The starting design was an antibody Fv whose heavy chain (HC) and light chain (LC) sat against a largely helical surface of the penicillinase repressor from Bombilactobacillus. All structures and binding outcomes here were computed predictions, not experimental measurements.

Target sequence: MKRLTRRETDIMHVLWNATEALSARDIAQANPEISQNTIQSLIKKLLDENFIKVDGFKSTGTIYTRKFVPNISEQEYFFTTVSKKSFQKYLTAFITDNNNARELQDLKTKVNKRLKELQ

Starting design: VH: DVQLVESGGGLVQPGGSRKLSCAASGFTFSKYFMHWVRQAPEMGLEWVAYIFYGGGLAYYGDTVKGRFTISRDNPKNTLFLQMTSLRSEDTAMYYCARNLQFLFFTTRAMAYWGQGTSVTVSS VL: NIMLTQSPSSLAVSAGERVTMSCKSTQSLLESFSNINYLAWYQQKPGQSPKLLIYWGDIRDSGVPDRFTGSGSGTDFTLTINSVQPEDLAVYYCHQSYRGFTFGGGTKLEIK

The predicted pose of the binder on its target:
């Protein structure tokens, strides 16, 4: 799977966290540092590479505008673009530097559940 | 520790306006989507509004669309709910809430809640 | 718009009994690529703010006792409490975040 550029990732992050299909205008409003023309260009690239798809239309006065949804989940993108070794190093650092006992306890519970399944 | 503290509730007459605040601490506020949820006396939970971390994109429940506006001031770590055209059915405890993030992923579940602020709409 | 229907609206059981409650959605909450159901369960004890119990249909939040189990997929979801304790007196809400955000009407659990 191709790695997204920083700007492409910013667009995908908005789409992955939206609970509705978004128009190009919606995506631009969520990424105000990116020009409208650049948003349109990035959307076309993401469509061509099958990271997003059209899902419905929105009326914007005298025209109808396409709405977009992700065509791949954030989880799928992450696990197909990051090596297992890199992920293990990141996870170790996350645990070592984590001062949030609730998050650490949640991770412990999930690990213990999986260990029981392998018995 | 994540803390959310709502304020600005009180008694308001029908047709009136009120602005609620939620002060956030213990996390990087600008990286999180935020919610307002309300509960009328002896009733269930009702989702009110949701706002993206940048503040430019927001969604509303059908019962409040056009009357309520969610906003945020990221430098001040504060979430707002501007309420207008208030009705008796808007009488409720109003909670702000933050999502639970698992590793890199937003779960879209609300694991962190404030204590709420009460709004009573009565003549 | 996605609606959630919870049943029963209330029930009363003795401590130690197994409790099952239902949440049904008018549309599937399953995202097929990730195999994630965007369904959560919340507990609200009298006079308290809601507390997250279960997210993604079947994952317990940190600190939630093992007696709480979420199950189901798509449109039909179940919260089970395998051995009810006196402190489980609460209203239980399901919540969807697949399209928009919607709470169910709640199930009130009382302990005899």
């Amino acid at each position: 799977m191709k790695r997204l550029t920083r700007r492409e990732t910013d667009i995908m992050h908005v789409l992955w966290n939206a609970t509705e299909a978004l128009s190009a205008r919606d995506i631009a409003q969520a990424n105000p540092e990116i020009s409208q023309n650049t948003i349109q260009s990035l959307i076309k690239k993401l469509l061509d590479e099958n990271f997003i798809k059209v899902d419905g239309f929105k009326s914007t006065g005298t025209i109808y505008t396409r709405k977009f949804v992700p065509n791949i989940s954030e989880q799928e993108y992450f696990f197909t673009t990051v090596s297992k070794k890199s992920f293990q190093k990141y996870l170790t650092a996350f645990i070592t530097d984590n001062n949030n006992a609730r998050e650490l306890q949640d991770l412990k519970t999930k690990v213990n559940k999986r260990l029981k399944e392998l018995q | 520790d994540v803390q959310l503290v709502e304020s600005g509730g009180g008694l308001v007459q029908p047709g009136g306006s009120r602005k609620l605040s939620c002060a956030a601490s213990g996390f990087t506020f600008s990286k999180y989507f935020m919610h307002w949820v309300r509960q009328a006396p002896e009733m269930g939970l009702e989702w009110v509004a949701y706002i993206f971390y940048g503040g430019g994109l927001a969604y509303y429940g059908d019962t409040v669309k056009g009357r309520f506006t969610i906003s945020r001031d990221n430098p001040k770590n504060t979430l707002f709910l501007q309420m207008t055209s208030l009705r008796s059915e808007d009488t409720a405890m109003y909670y702000c809430a933050r999502n639970l993030q698992f590793l890199f992923f937003t779960t879209r579940a609300m694991a962190y809640w404030g204590q709420g602020t009460s709004v009573t709409v009565s003549s | 718009n996605i609606m959630l229907t919870q049943s029963p609206s209330s029930l009363a059981v003795s401590a130690g009994e197994r409790v099952t409650m239902s949440c049904k959605s008018t549309q599937s909450l399953l995202e097929s690529f990730s195999n994630i159901n965007y369904l959560a369960w919340y507990q609200q004890k009298p006079g308290q703010s809601p507390k997250l119990l279960i997210y993604w249909g079947d994952i317990r939040d940190s600190g939630v006792p093992d007696r709480f189990t979420g199950s189901g997929s798509g449109t039909d979801f179940t919260l089970t409490i395998n051995s009810v304790q006196p402190e489980d007196l609460a209203v239980y809400y399901c919540h969807q975040s697949y399209r928009g955000f919607t709470f169910g009407g709640g199930t009130k659990l009382e302990i005899k």

Numbering runs sequentially along each chain rather than following an antibody scheme. In CDR-H2, HC Phe52 lay against target Val14 and Ala18, with HC Leu57 and Tyr59 meeting target Leu22. CDR-H3 placed a hydrophobic run, HC Phe102 through Phe105, against target residues including Phe78, Tyr90, Phe94 and Leu107. Target Thr19 was held by HC Arg108 and LC Gly100 and Phe101, while LC Tyr55 and Asp61 made polar contacts with target Lys110 and Arg102, respectively. Each variant was built on the best design so far, the incumbent, and compared with it.

The first variant changed HC leucine 57 to lysine and was predicted to bind more weakly. The leucine had rested on target Leu22, Asp26 and Ala30. Lysine could not be placed reliably, but the result suggested that nonpolar packing mattered more here than a possible charge pair with the aspartate.

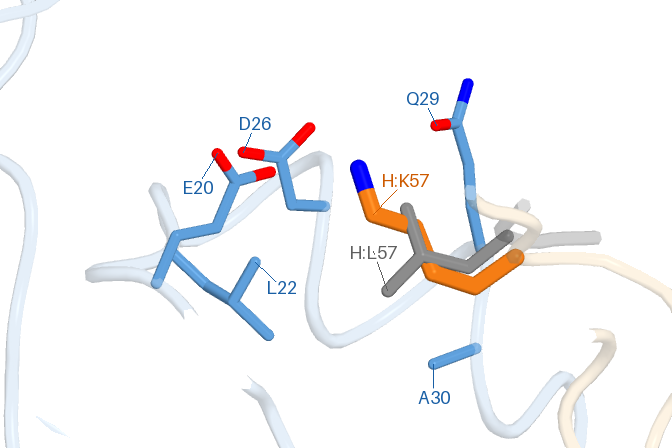
HC leucine 57 to lysine near target Leu22, Asp26 and Ala30, with the old side chain gray, the new one orange and target residues blue. These views use one predicted model apiece and draw its polar contacts as dashes; a bond that most other predictions lack is treated as absent in the text.

Changing HC phenylalanine 33 to tyrosine and HC phenylalanine 52 to isoleucine weakened predicted binding. The first ring, in CDR-H1, had touched target Asn17, and the second had covered target Val14 and Ala18. The new pose was uncertain, and either the added hydroxyl or the lost ring could have been responsible.

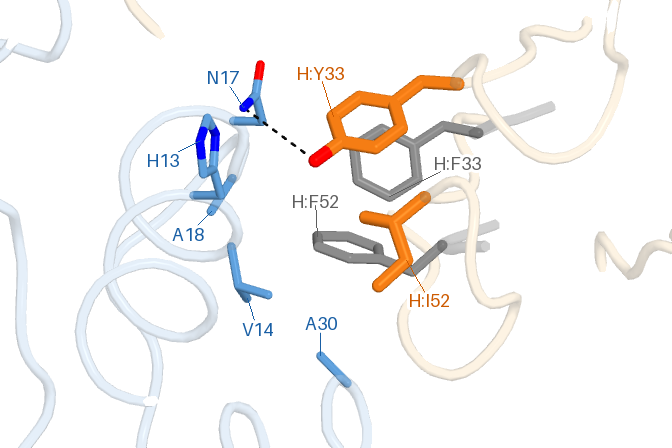
HC phenylalanine 33 to tyrosine and phenylalanine 52 to isoleucine, with target Val14, Asn17 and Ala18.

With HC glycine 56 changed to histidine and HC arginine 108 to tyrosine, the modelled interaction got weaker. The glycine had grazed target Gln29, while the arginine had hydrogen-bonded to the backbone of target Trp16 and leaned on Thr19. No dependable pose emerged, but tyrosine may have been unable to reproduce that bond.

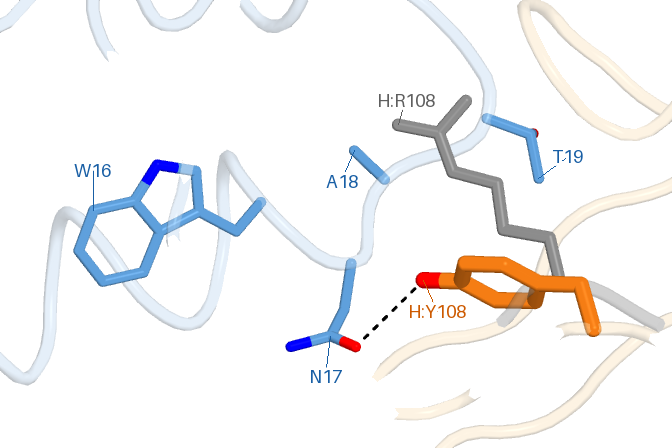
HC arginine 108 to tyrosine, beside target Trp16 through Thr19.

A variant changing HC phenylalanine 52 to isoleucine and LC tyrosine 55 to aspartate had weaker predicted binding. It removed both the ring over target Val14 and a framework tyrosine hydrogen-bonded to target Lys110. Aspartate can pair with lysine, but the structure was too uncertain to show whether it did.

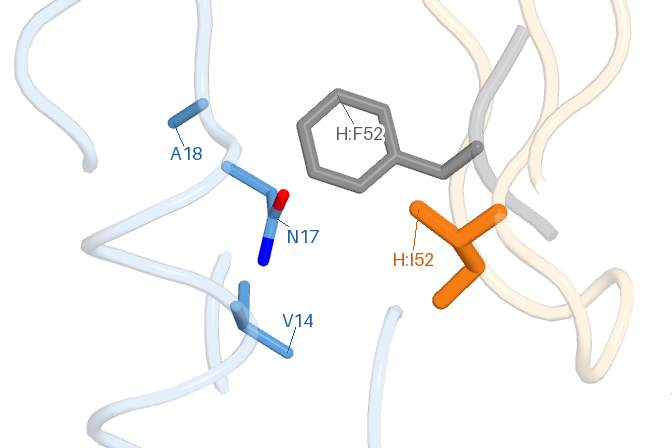
HC phenylalanine 52 to isoleucine, with target Val14, Asn17 and Ala18.

Changing HC phenylalanine 105 to histidine and LC arginine 99 to tyrosine was predicted to weaken binding. The phenylalanine had nestled against Glu74, Gln75 and Phe78 on a target helix, whereas the CDR-L3 arginine had only brushed target Thr19. A smaller, more polar ring plausibly suited that helix less well, although neither replacement was securely positioned.

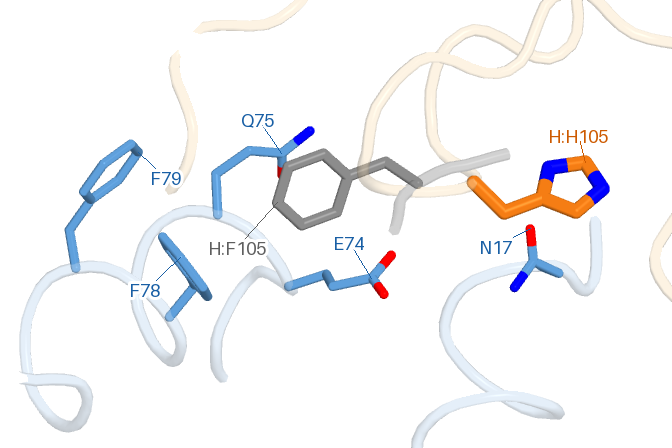
HC phenylalanine 105 to histidine, near target Glu74, Gln75 and Phe78.

Predicted binding was weaker after changing HC phenylalanine 52 to tyrosine and HC phenylalanine 105 to tyrosine. The original rings had met nonpolar side chains, including target Val14 and Phe78, respectively. Burying a hydroxyl without a partner is costly, which could explain the result, but there was no reliable pose to confirm it.

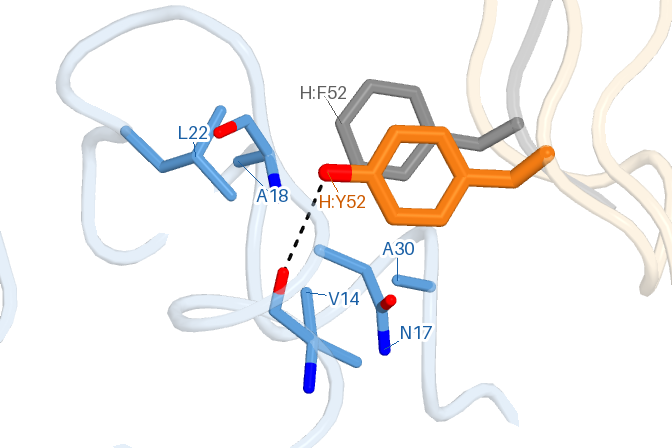
HC phenylalanine 52 to tyrosine, among target Val14, Ala18, Leu22 and Ala30.

The pairing of HC phenylalanine 52 to isoleucine with LC serine 34 to arginine was predicted to bind more weakly. The CDR-L1 serine had contacted target Gln75, and the new contacts were unresolved. Every variant carrying this isoleucine had fared worse, pointing to a need for the ring over target Val14 and Ala18, though the change was never tested alone.

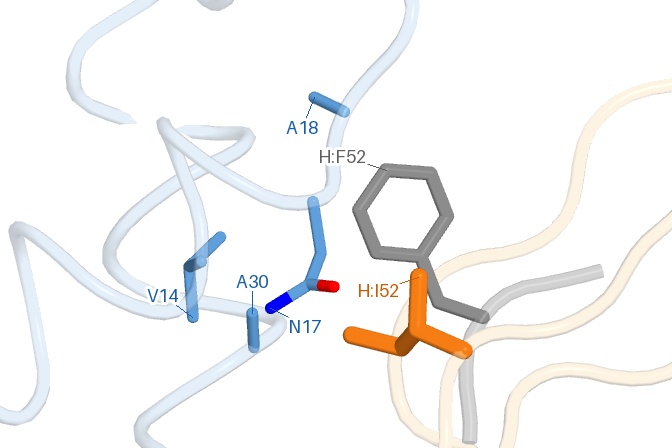
HC phenylalanine 52 to isoleucine, beside target Val14, Asn17, Ala18 and Ala30.

Changing HC phenylalanine 102 to tyrosine left predicted binding about the same. Packing against target Leu107 and Lys110 gave way to a hydrogen bond with Lys110. Meanwhile, LC Tyr55 lost its own bond to that lysine, and LC Asp61 no longer lay near the like charge of target Asp106. Gains and losses may have cancelled, and the change was not kept.

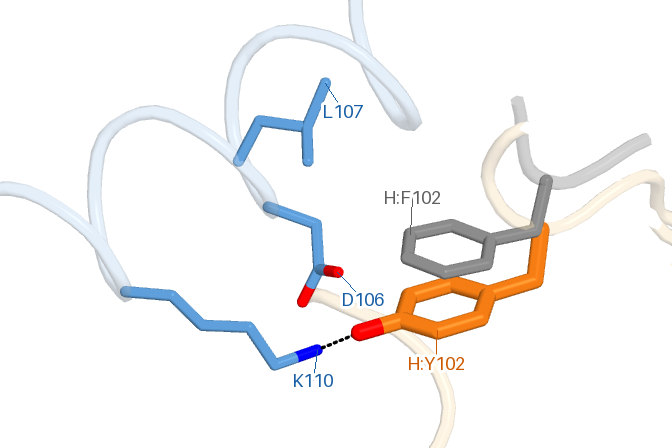
HC phenylalanine 102 to tyrosine, with target Asp106, Leu107 and Lys110.

The modelled interaction weakened when HC glycine 56 was changed to valine and HC leucine 57 to asparagine. The original pair had faced target Leu22, Asp26, Gln29 and Ala30. Although the new arrangement was uncertain, valine may have strained the loop, or asparagine may have given up leucine's hydrophobic packing.

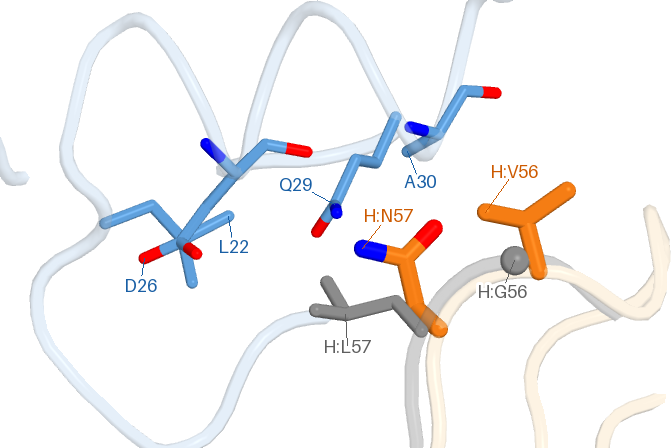
HC glycine 56 to valine and leucine 57 to asparagine, overlaid on the earlier pose near target Leu22, Asp26, Gln29 and Ala30.

Changing HC phenylalanine 105 to arginine and LC phenylalanine 33 to tyrosine made little difference to predicted binding. The HC ring had packed around target Gln75 and Phe78, and the LC ring had skimmed target Ser73 and Glu76. Without a trustworthy pose, the contacts did not explain this tolerance. Neither change was retained.

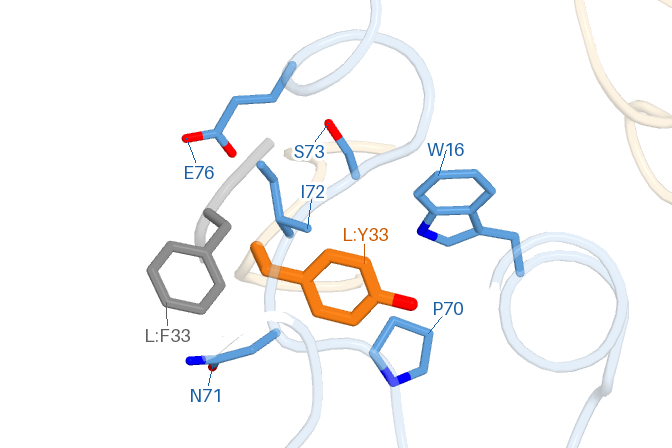
LC phenylalanine 33 to tyrosine, beside target Pro70 through Ser73 and Glu76.

Together, HC leucine 57 to asparagine and LC phenylalanine 33 to glutamine were predicted to weaken binding. Neither amide could be located with confidence. Because the LC ring had made only marginal contact, losing the leucine against target Leu22 and Ala30 seemed the likelier cause.

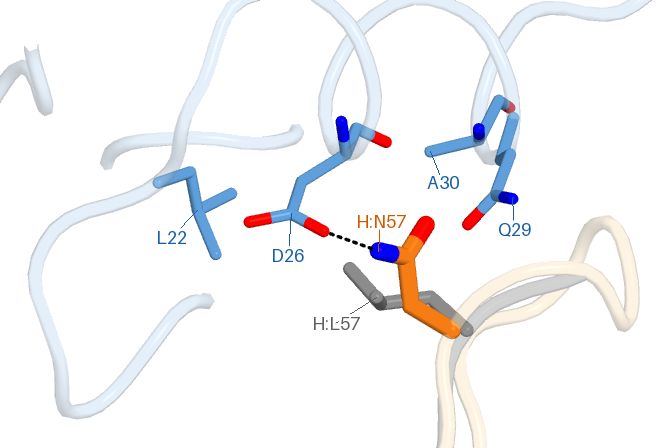
HC leucine 57 to asparagine, with target Leu22, Asp26, Gln29 and Ala30.

On its own, changing HC tyrosine 112 to asparagine gave weaker predicted binding. This CDR-H3 tyrosine had scarcely reached target Asn100 and Arg102, and the variant's pose was unclear, so the contacts offered little explanation. The starting design remained the incumbent.

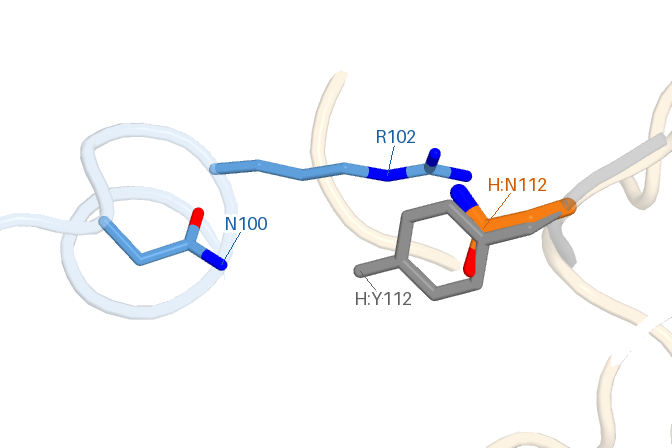
HC tyrosine 112 to asparagine, overlaid on the earlier pose near target Asn100 and Arg102.

A variant changing HC tyrosine 53 to tryptophan and LC phenylalanine 33 to leucine was predicted to bind far more tightly. Where the CDR-H2 tyrosine had grazed target His13 and Val14, tryptophan packed against both and against Asn17. The leucine settled along the target loop from Pro70 to Ser73, which phenylalanine had hardly touched. A broader ring probably covered the helix better, while a branched side chain may have fitted the loop more closely, but their contributions could not be separated.

Elsewhere, HC Tyr59 gained a hydrogen bond to target Glu20, and HC Arg108 gained one to the backbone of target Ala18. HC Phe102 and LC Tyr55 lost their contacts with target Lys110, and HC Ala111 lost its backbone hydrogen bond to target Arg102. This variant became the incumbent.

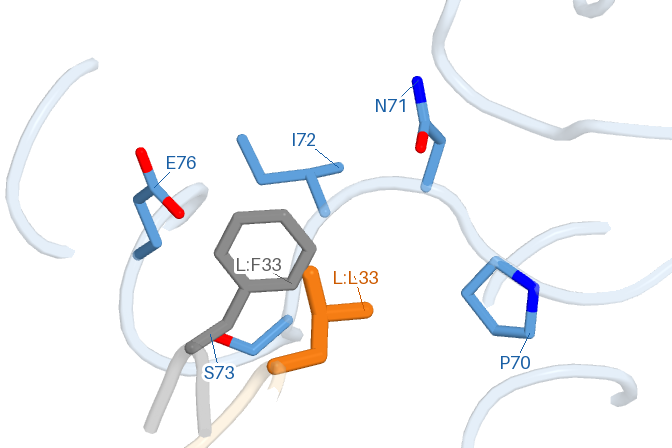
LC phenylalanine 33 to leucine, beside target Pro70 through Ser73 and Glu76.

Predicted binding was essentially unaltered by changing LC serine 34 to aspartate. Both side chains only brushed target Ser73 and Gln75, so the added charge apparently had little to act on. Serine was kept.

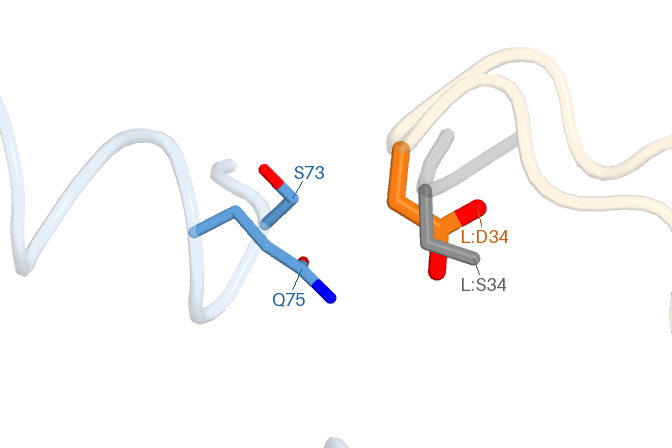
LC serine 34 to aspartate, near target Ser73 and Gln75.

Changing HC glycine 54 to phenylalanine and LC arginine 99 to leucine made the modelled interaction far weaker. The glycine had lightly touched target Ala30 and Pro32, as the arginine had target Thr19. No reliable pose was obtained. A bulky ring may have blocked the close approach of CDR-H2, although the LC change could also have contributed.

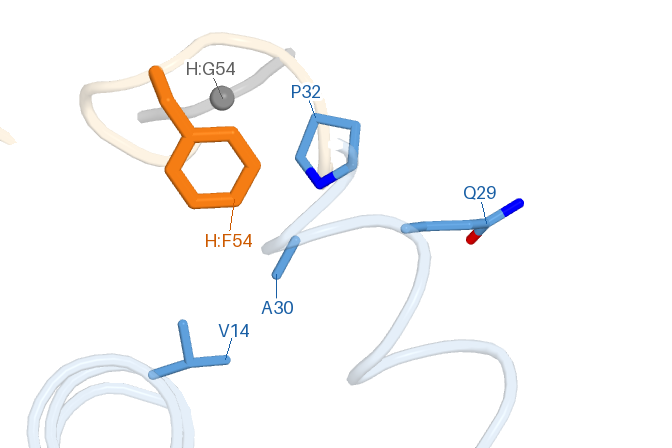
HC glycine 54 to phenylalanine, with target Val14, Gln29, Ala30 and Pro32.

Changing LC aspartate 61 to alanine was predicted to strengthen binding. This CDR-L2 aspartate had formed a salt bridge with target Arg102 in the starting design, but it had no persistent target contact in the incumbent, and neither did alanine. Direct contacts therefore did not explain the gain. The change was carried forward.

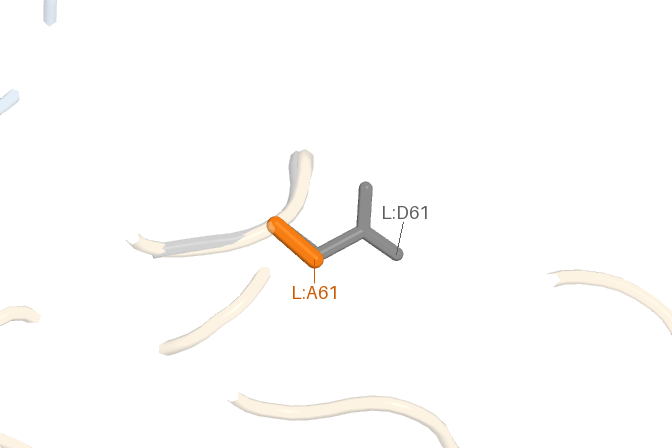
LC aspartate 61 to alanine, with the old binder overlaid on the new pose and no target residue close enough to draw.

With HC phenylalanine 33 changed to valine and HC leucine 100 to histidine, predicted binding was stronger. Valine preserved the packing against target Asn17, while neither side chain at HC position 100, in CDR-H3, steadily touched the target. A hydrogen bond appeared between the backbones of HC Gly54 and target Ala30, suggesting that one or both changes helped CDR-H2 settle. Both were kept.

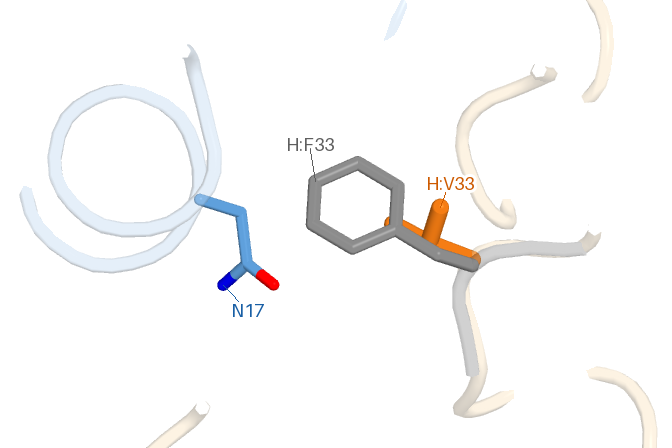
HC phenylalanine 33 to valine near target Asn17, with the old binder overlaid on the new pose.

That variant was the best overall, carrying HC Val33, Trp53 and His100 with LC Leu33 and Ala61. It was predicted to bind far more tightly than the starting design, and its interface was modelled with moderate confidence.

Final design: VH: DVQLVESGGGLVQPGGSRKLSCAASGFTFSKYVMHWVRQAPEMGLEWVAYIFWGGGLAYYGDTVKGRFTISRDNPKNTLFLQMTSLRSEDTAMYYCARNHQFLFFTTRAMAYWGQGTSVTVSS VL: NIMLTQSPSSLAVSAGERVTMSCKSTQSLLESLSNINYLAWYQQKPGQSPKLLIYWGDIRASGVPDRFTGSGSGTDFTLTINSVQPEDLAVYYCHQSYRGFTFGGGTKLEIK

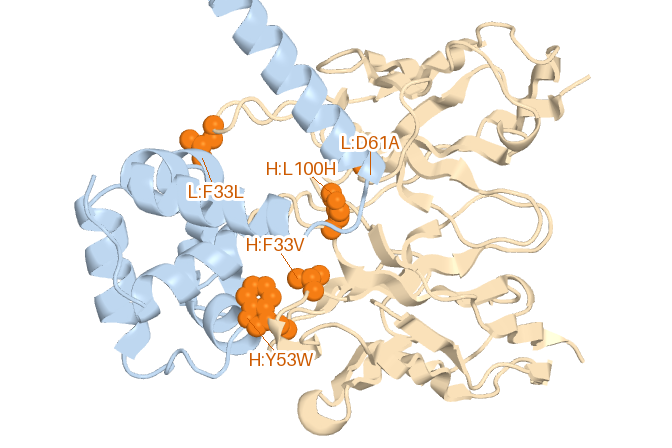
The final complex, with the target pale blue, the binder pale orange and side chains that differ from the start as orange spheres.

For this target, the predictions favored a close, hydrophobic CDR-H2 fit over the helices bearing target Val14 and Ala30, using phenylalanine at HC 52, tryptophan at HC 53 and leucine at HC 57. Glycines at HC 54 and 56 supplied backbone hydrogen bonds to target Ala30 and Gln29, and valine at HC 33 sufficed against target Asn17. HC Leu103, Phe104 and Phe105 covered the aromatic patch of target Phe78, Phe79, Tyr90 and Phe94, while leucine at LC 33 followed the target's Pro70 loop. HC Tyr59, HC Arg108 and the backbone of LC Gly100 provided hydrogen bonds along target Ala18 to Glu20. Alanine was preferred to aspartate at LC 61, and contacts with target Lys110 appeared dispensable.

The predictions argued against lysine at HC 57 and asparagine at HC 112. Less certainly, because the evidence came from paired changes, they also disfavored asparagine at HC 57, enlarging HC Gly54 or Gly56, and replacing HC Phe52 or Arg108.